# Tuning a nanobody against a DUF1285 protein

The target is a DUF1285 domain-containing protein from Alphaproteobacteria, possibly just one domain of it. The site consists mostly of strands and loops, mixing hydrophobic side chains with polar and charged groups.

Target sequence: MSKTNKINHAETSPKFFIDKECKWFFKGTEIKRHPMVCLFSRYLRLNDVGQYFITTPYEKEQVIVEDVPFKITTIWTKGEKDDAVIYLQTNVGDELTLNSNKQIRFLNNKINYGIIPYVTVRDNIEAYFTRSCALDLFDLCNYHEIDNTCCFGFWSDKEFFAIESIKDNNN

Starting nanobody (VHH): QLQLVESGGGLVQAGGSMRLSCAASGTFLSNNMGWHRQAPGKQRELVAKIIDDYPIYDDSVKGRFTISRDNTKNTVYLQMNSLKVEDTAVYYCAARGGSSNRYAYWGQGTQVTVSS

Modelled complex:
């Protein structure tokens, strides 16, 4: 008898799970209806110790999130060059404006991936940039001299966003 | 800051077992710790991680590897059974921390070599 039949039931699986591609699962089954995902996402909350919950006035349900629960699927700009303002939209319909360099961080894959941007969407919850949106963001970058220092980055809403090299141990 | 120290790697014959340990020290306790591995010339890939009490495994190791943690020691373990030659890699401990778990921390890695 194969041992896989006994190992596959998920007695320790969380009720809600969001994988690294931002697919939602309920009791192990993917929620394929996008409006349902969007609805649940509106109640998603993150606490001070990194745990996610769907929190309504009536209930609170834990959600296990493999990486981050949202992804940036659309990027666009208004204005040009140093006067540009960058706008982003998540897979669940949140829209945000890049107007503070504290909104975004850059994860450097040490060995074989390039830089992956992560942006704060709401309530300290983050989204990662899809590959295509990351490339579109980096196409907006240029070298700029700020305070006699040459920096690589982009402008949005009169704020400069430097692309910083992130060490293996963040500080 | 969080520092990660792996131990337990080495040489093992195919079919054998090995246990890796990762002790985390620093200014906070991580709720998201785990293991990645990298074979020569390949990309680093997730092996297993534990988020709170919930393990997540790559399909290639399900049923053979078990991740566990001891929160009193801020330590995570990877029990590797039924090892195969293709499990040969450098195994890296990883943890997430800081506000909203936005920072990733990595250990220096430990070599696991599975010989036939």
């Amino acid at each position: 008898m194969s041992k896989t039949n006994k190992i596959n039931h998920a007695e320790t699986s969380p009720k809600f799970f969001i994988d690294k591609e931002c697919k939602w699962f309920f009791k192990g089954t993917e929620i394929k209806r996008h409006p349902m995902v969007c609805l649940f996402s509106r109640y998603l909350r993150l606490n001070d110790v990194g745990q996610y919950f769907i929190t309504t006035p009536y209930e609170k349900e834990q959600v296990i999130v493999e990486d981050v629960p949202f992804k940036i699927t659309t990027i666009w700009t208004k204005g040009e060059k140093d006067d540009a303002v960058i706008y982003l939209q998540t897979n669940v319909g949140d829209e945000l404006t890049l107007n503070s360099n504290k909104q975004i961080r850059f994860l450097n894959n040490k060995i074989n991936y390039g830089i992956i941007p992560y942006v704060t969407v709401r309530d300290n919850i983050e989204a990662y940039f899809t590959r295509s949106c990351a490339l579109d963001l980096f196409d907006l970058c240029n070298y700029h001299e700020i305070d006699n220092t040459c920096c690589f980055g982009f402008w949005s809403d009169k704020e400069f966003f430097a692309i910083e090299s992130i060490k293996d141990n963040n500080n | 800051q969080l520092q990660l120290v792996e131990s337990g790697g080495g040489l093992v014959q195919a079919g054998g077992s090995m246990r890796l340990s990762c002790a985390a020290s620093g200014t906070f306790l991580s709720n998201n710790m785990g293991w990645h591995r990298q074979a020569p010339g390949k990309q680093r890939e997730l092996v297993a991680k534990i988020i709170d009490d919930y393990p997540i495994y790559d399909d290639s190791v399900k049923g053979r590897f078990t991740i566990s943690r001891d929160n009193t020691k801020n330590t995570v373990y990877l029990q590797m059974n039924s090892l195969k030659v293709e499990d040969t890699a450098v195994y890296y401990c990883a943890a997430r921390g800081g506000s909203s778990n936005r920072y990733a921390y990595w250990g220096q890695g430990t070599q696991v070599t599975v010989s036939s």

Nothing here has been made or tested; all structures and outcomes are computed. Numbering is sequential along each chain, and residues belong to the binder unless labelled as the target's. Each trial modifies the baseline, the best design so far.

## Trial 1: Ser99Ala and Asn101Gln

Q: Are Ser99Ala and Asn101Gln predicted to improve, impair, or maintain binding?

A: They likely improve it, and both enter the baseline. In CDR3, Ser99 has no steady contact, whereas alanine rests against target Asp48 and forms a backbone-to-backbone hydrogen bond with it. The longer Gln101 leaves target Gly50 to hydrogen-bond with target Tyr52 and touch target Glu126. The pose shifts, and Gly98 gains a backbone bond to target Gly50. Better backbone pairing may explain the gain.

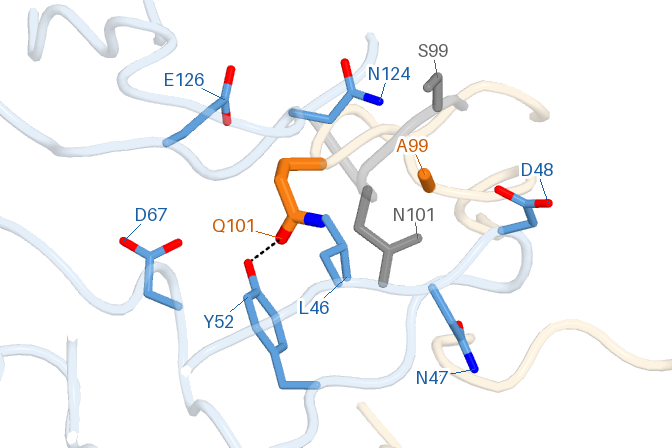
Ser99Ala and Asn101Gln (old side chains gray, new orange) with target residues in blue, including Asp48, Tyr52 and Glu126. The close-ups each come from a single predicted structure, whose polar contacts are dashed; the text goes by what most predictions agree on, which may be fewer bonds.

## Trial 2: Asn31Asp and Arg96Lys

Q: Is the Asn31Asp, Arg96Lys variant predicted to improve on the baseline?

A: No, it is a step backward. CDR1's Asn31 hydrogen-bonds to the target's Gly50 backbone and packs there; aspartate only bonds to target Gln51. In CDR3, Lys96 just grazes target Asp67. Any relief from removing Arg96, near the like-charged target Arg105, seems insufficient.

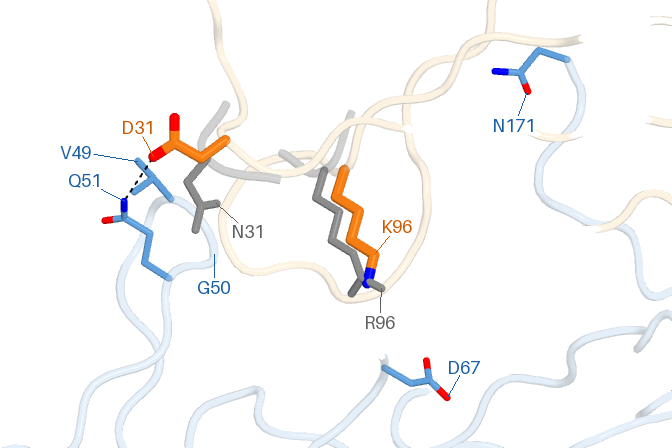
Asn31Asp and Arg96Lys with target Gly50, Gln51 and Asp67.

## Trial 3: Phe28Ile and Ile56Phe

Q: What's the binding verdict on Phe28Ile and Ile56Phe?

A: Favorable: stronger predicted binding, so both carry forward. In CDR2, Ile56 touches only target Glu66, while phenylalanine, in a shifted pose, also reaches target Phe17 and Ile64. Its broad ring plausibly covers this hydrophobic patch better. CDR1's position 28 has no steady contact either way, though it could contribute indirectly.

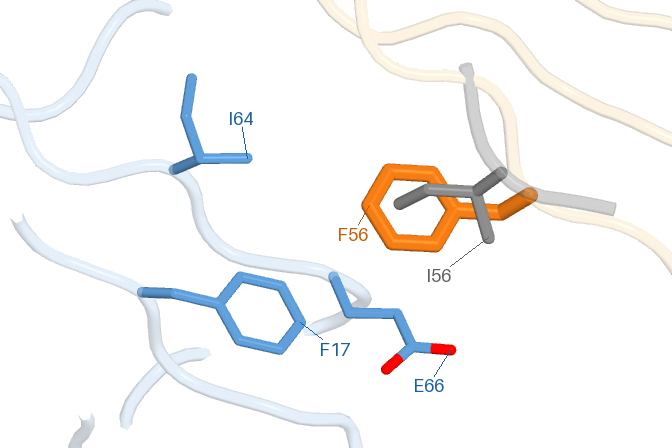
Ile56Phe with target Phe17, Ile64 and Glu66.

## Trial 4: Tyr54Ser and Asp58Tyr

Q: Should I expect Tyr54Ser and Asp58Tyr to leave binding intact, or change it?

A: Expect a large change for the worse, with no reliable pose. In CDR2, Tyr54 lies against target Pro14 and Ile64, which serine is probably too small to cover. Asp58 has no steady contact to lose.

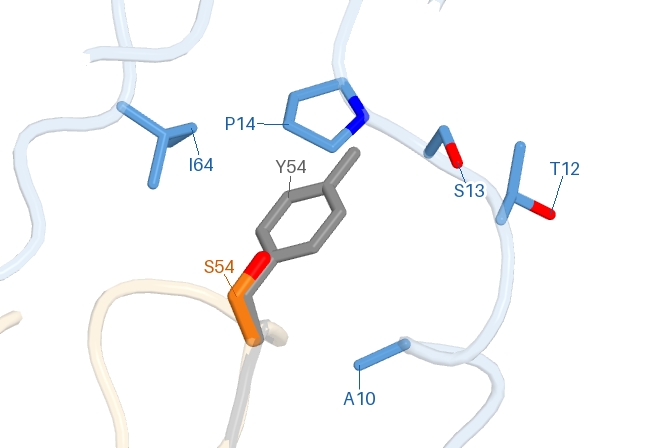
Tyr54Ser, overlaid on the earlier pose, with target Pro14 and Ile64.

## Trial 5: Phe56Ile and Ala99Ser

Q: Are Phe56Ile and Ala99Ser expected to enhance or reduce affinity?

A: They are expected to reduce it sharply. These reversions shift the pose: position 56 loses target Phe17 and Ile64, and position 99 still touches target Asp48 but loses the backbone bond. New hydrogen bonds from Gln101 apparently cannot compensate.

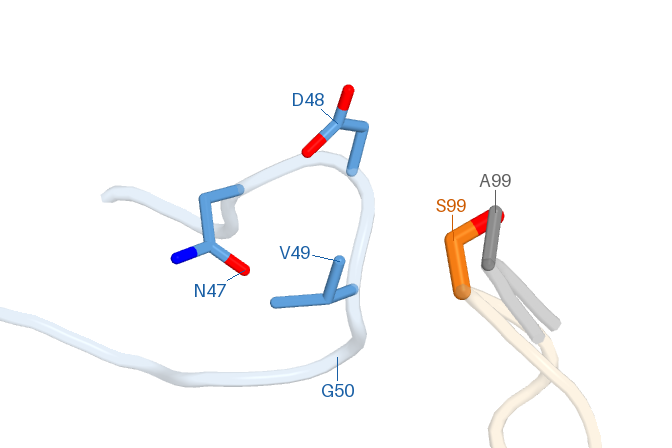
Ala99Ser near target Asp48, with the old binder overlaid on the new pose.

## Trial 6: Phe56Val and Arg102Thr

Q: Would Phe56Val and Arg102Thr count as affinity-maturing mutations?

A: No, predicted affinity erodes badly. The pose shifts, and the small Val56 merely brushes target Glu66. CDR3's Arg102 hydrogen-bonds to the target backbone at Lys102 and Ile104, whereas threonine only leans on target Arg105. Both replacements may lack reach.

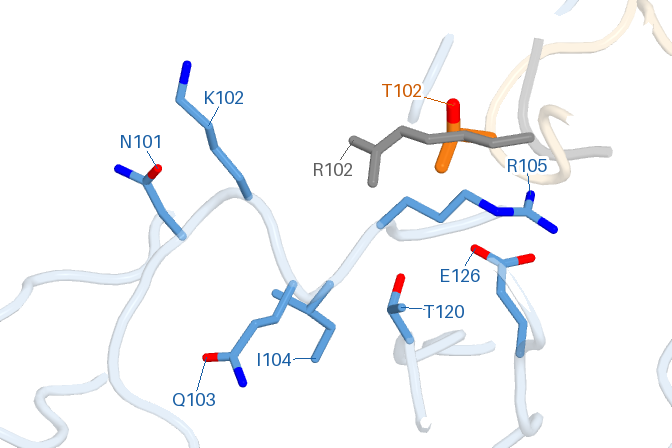
Arg102Thr with target Lys102, Ile104 and Arg105.

## Trial 7: Arg96Trp and Ala99Tyr

Q: Are Arg96Trp and Ala99Tyr predicted to improve, impair, or maintain binding?

A: They likely impair it severely. Trp96 removes a positive charge near target Arg105 but finds no steady partner. Tyr99 touches target Asn47, Asp48 and Asn124, yet the pose shifts and positions 98 and 99 lose their backbone bonds. Bulk may pry the loops apart.

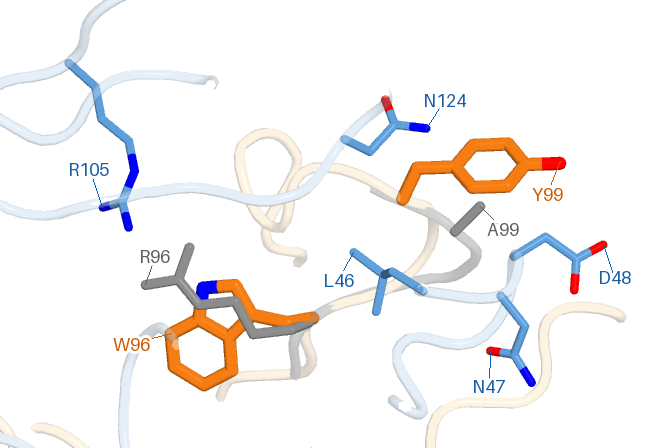
Arg96Trp and Ala99Tyr with target Asp48, Arg105 and Asn124.

## Trial 8: Asn31Thr and Ile51Phe

Q: Is the Asn31Thr, Ile51Phe variant predicted to improve on the baseline?

A: No, it is a long step backward, without a dependable pose. The baseline's Asn31 bonds to the target backbone at Val49 and Gly50, and CDR2's Ile51 touches target Glu66. Threonine's branching or phenylalanine's bulk might disturb that fit.

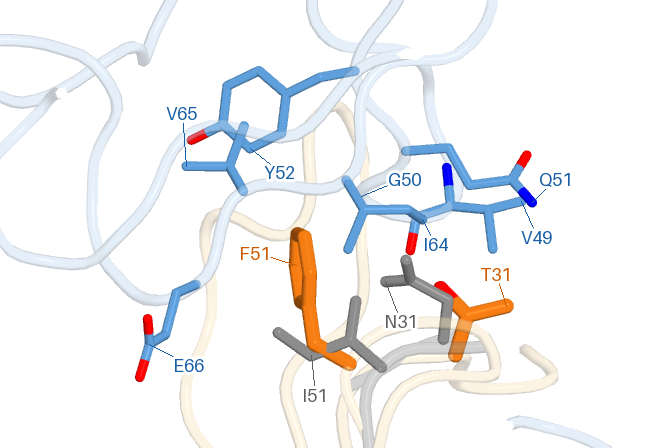
Asn31Thr and Ile51Phe, overlaid on the earlier pose, with target Gly50 and Glu66.

## Trial 9: Asn31Pro and Pro55Ala

Q: What's the binding verdict on Asn31Pro and Pro55Ala?

A: Unfavorable: much weaker predicted binding, and an uncertain placement. Proline lacks both asparagine's amide and a backbone NH, so it may suit target Val49 and Gly50 poorly. Pro55 has no steady contact but could shape CDR2.

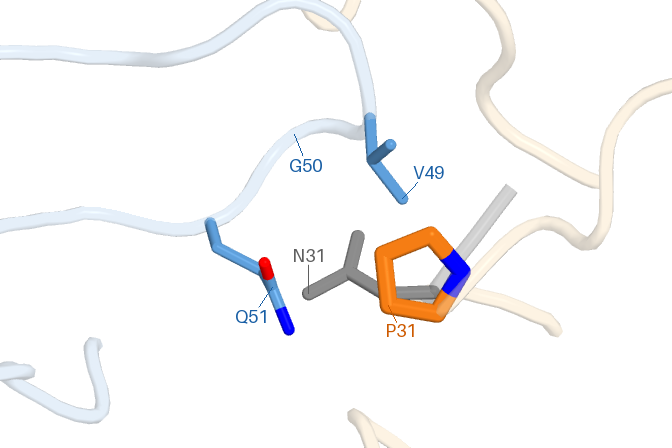
Asn31Pro, overlaid on the earlier pose, with target Val49, Gly50 and Gln51.

## Trial 10: Gly98Asn and Arg102Thr

Q: Should I expect Gly98Asn and Arg102Thr to leave binding intact, or change it?

A: Expect it to worsen greatly. Position 98 trades its bond to target Gly50 for one to the target's Asp48 backbone, which Ala99 stops bonding to as the pose shifts. Thr102 again gives up arginine's hydrogen bonds for contact with target Arg105.

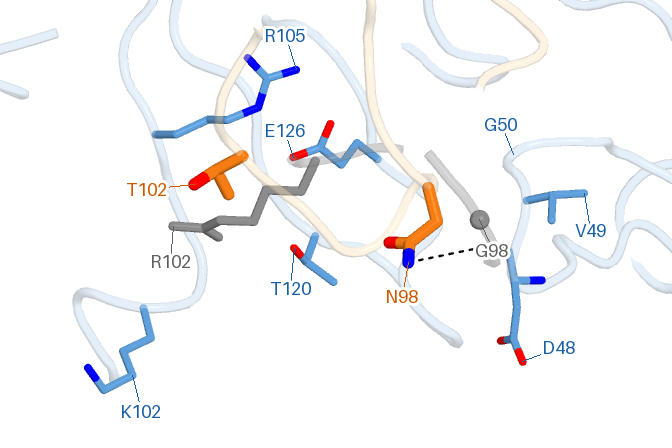
Gly98Asn and Arg102Thr with target Asp48, Gly50 and Arg105.

## Trial 11: Asn31Gly and Asp53Leu

Q: Are Asn31Gly and Asp53Leu expected to enhance or reduce affinity?

A: A large reduction is expected, and no trustworthy pose emerges. Glycine has no side chain to set against target Gln51 and may loosen CDR1. CDR2's Asp53 has no steady contact, so its part is unclear.

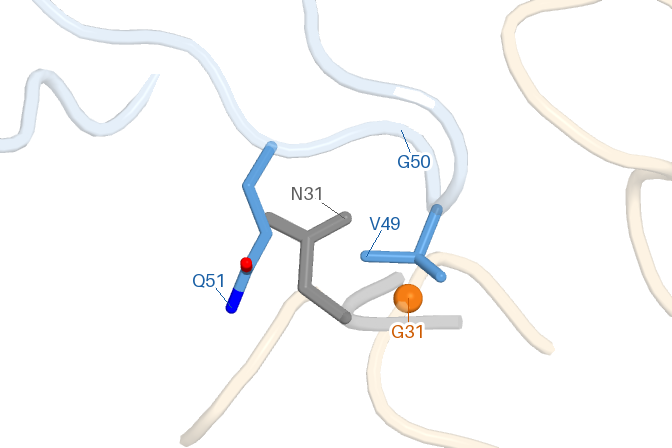
Asn31Gly with target Val49, Gly50 and Gln51.

## Trial 12: Asn31Ser and Lys49Asp

Q: Would Asn31Ser and Lys49Asp count as affinity-maturing mutations?

A: No, predicted affinity falls steeply, and the pose is unresolved. Serine may be too short to replace Asn31. CDR2's Lys49 donates a hydrogen bond to the target's Glu66 backbone; aspartate cannot, and its charge might repel that glutamate.

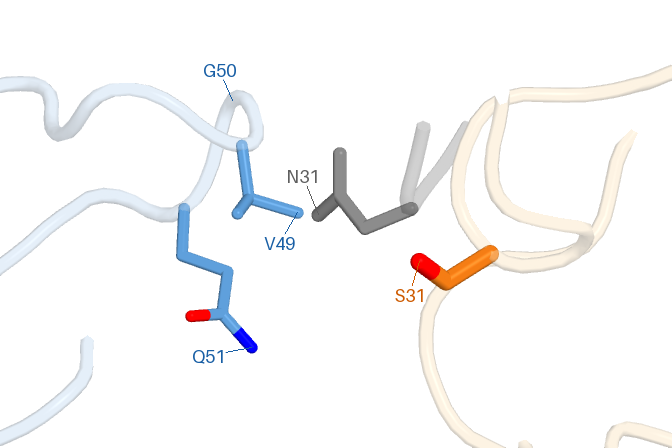
Asn31Ser, overlaid on the earlier pose, with target Val49, Gly50 and Gln51.

## Trial 13: Ile51Ala and Ala99Val

Q: Are Ile51Ala and Ala99Val predicted to improve, impair, or maintain binding?

A: They likely impair it greatly, and the binder cannot be placed with confidence. Ala51 may fall short of target Glu66, while branched Val99 may crowd target Asp48.

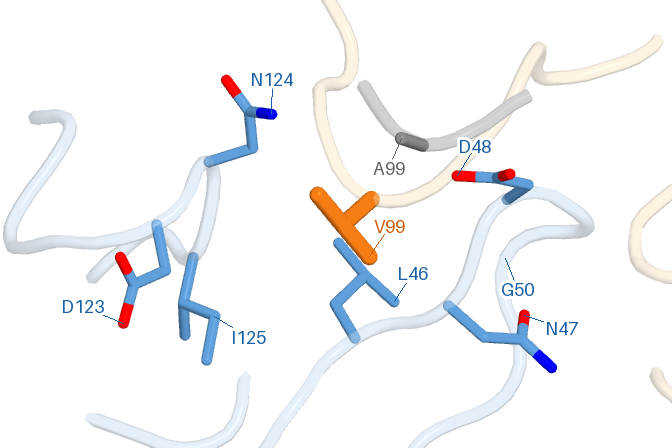
Ala99Val, overlaid on the earlier pose, with target Leu46, Asp48 and Asn124.

## Trial 14: Tyr54Phe and Phe56Ser

Q: Is the Tyr54Phe, Phe56Ser variant predicted to improve on the baseline?

A: No, it is a major setback, with no convincing pose. Position 54, beside target Pro14 and Ile64, loses only a hydroxyl, while position 56 loses the ring covering target Phe17 and Ile64. The latter is chemically more drastic, but the effects are not separated.

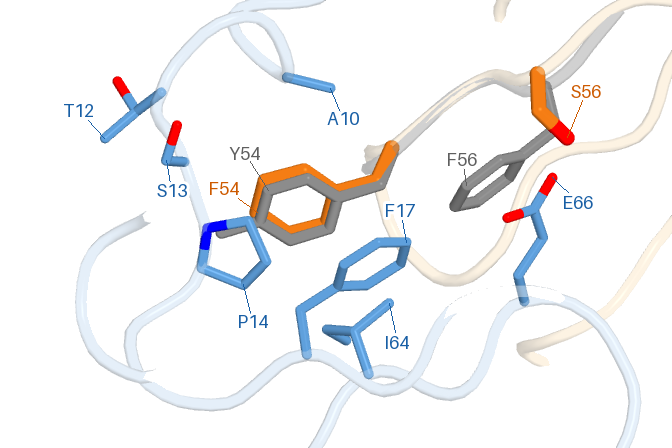
Tyr54Phe and Phe56Ser, overlaid on the earlier pose, with target Pro14, Phe17 and Ile64.

## Trial 15: Asn31Phe and Arg102Glu

Q: What's the binding verdict on Asn31Phe and Arg102Glu?

A: Unfavorable: far weaker predicted binding. Phe31 keeps none of asparagine's contacts, and in the shifted pose Asp52 loses its bond to target Gln51. Glu102 touches target Arg105 and forms a salt bridge with target Lys167, but forfeits arginine's bonds to the target backbone.

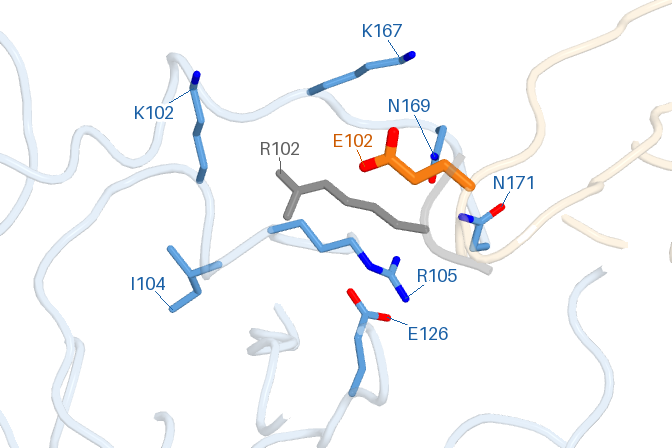
Arg102Glu with target Lys102, Arg105 and Lys167.

## Trial 16: Gly98Leu and Arg102Glu

Q: Should I expect Gly98Leu and Arg102Glu to leave binding intact, or change it?

A: Expect a change for the worse. Leu98 meets target Asp48 and Val49, and Glu102 forms a salt bridge with target Arg105. However, the pose shifts and positions 98, 99 and 102 lose their bonds to the target backbone, which may outweigh those gains.

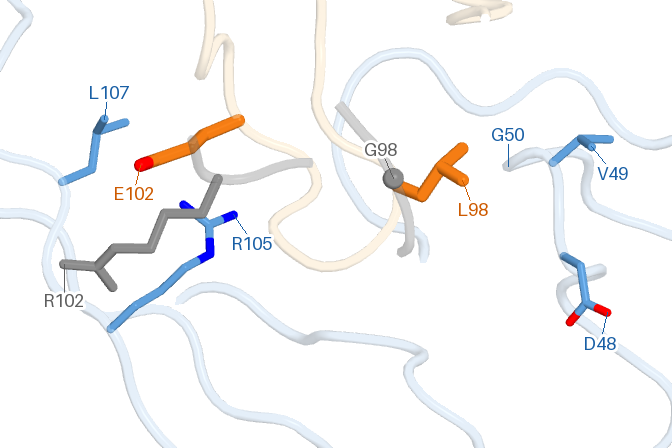
Gly98Leu and Arg102Glu near target Asp48, Val49 and Arg105, with the old binder overlaid on the new pose.

## Trial 17: Leu29Tyr and Asn32Glu

Q: Are Leu29Tyr and Asn32Glu expected to enhance or reduce affinity?

A: They are expected to enhance it, and both are kept. Direct contacts do not explain this: Leu29's contact with target Val49 disappears, and neither new CDR1 residue has a steady partner. The benefit may come from the shifted pose, where Ala99 adds target Leu46 and Asn124. Arg96 now touches target Gly50, while Asn31 and Gly98 let go of it.

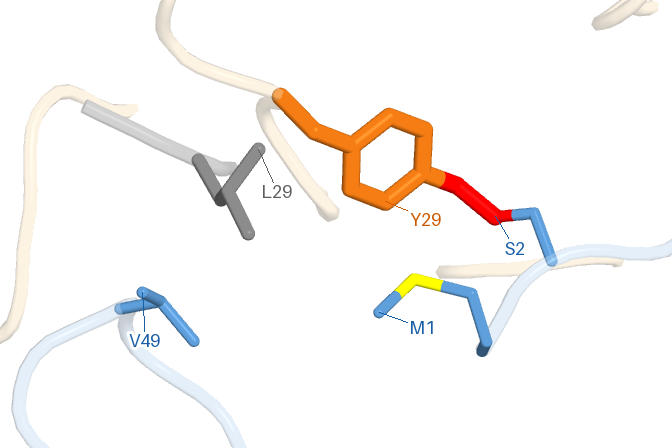
Leu29Tyr with target Met1, Ser2 and Val49.

## The resulting design

The best design carries Phe28Ile, Leu29Tyr, Asn32Glu, Ile56Phe, Ser99Ala and Asn101Gln. It is predicted to be far better than the start, with moderate confidence in the modelled interface.

Final sequence: QLQLVESGGGLVQAGGSMRLSCAASGTIYSNEMGWHRQAPGKQRELVAKIIDDYPFYDDSVKGRFTISRDNTKNTVYLQMNSLKVEDTAVYYCAARGGASQRYAYWGQGTQVTVSS

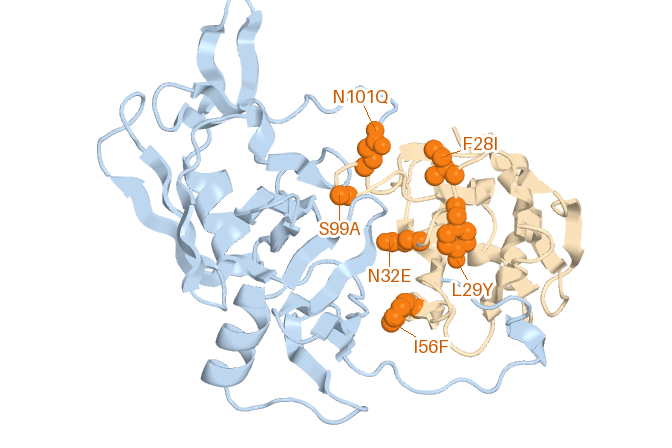
The final complex, with the target pale blue, the binder pale orange and side chains that differ from the start as orange spheres.

## What this target wants

Mutations come in pairs throughout, so preferences at single positions are inferences. In CDR2, the predictions favor aromatic rings at 54 and 56 over target Pro14, Phe17 and Ile64. Hydrophobic Ile51 packs alongside, while Lys49 bonds to the target's Glu66 backbone and Asp52 to target Gln62.

In CDR3, they favor small Gly98 and Ala99, which seem to allow backbone pairing with target Asp48, and a long, positive Arg102, which ends in a salt bridge with target Asp67. In CDR1, they favor Asn31 against target Gln51, since every variant replacing it fares worse. Framework Gln43 adds a hydrogen bond to target Asn108.

The predictions argue against shrinking the CDR2 aromatics, enlarging positions 98 and 99, or reversing the charge at 49 or 102.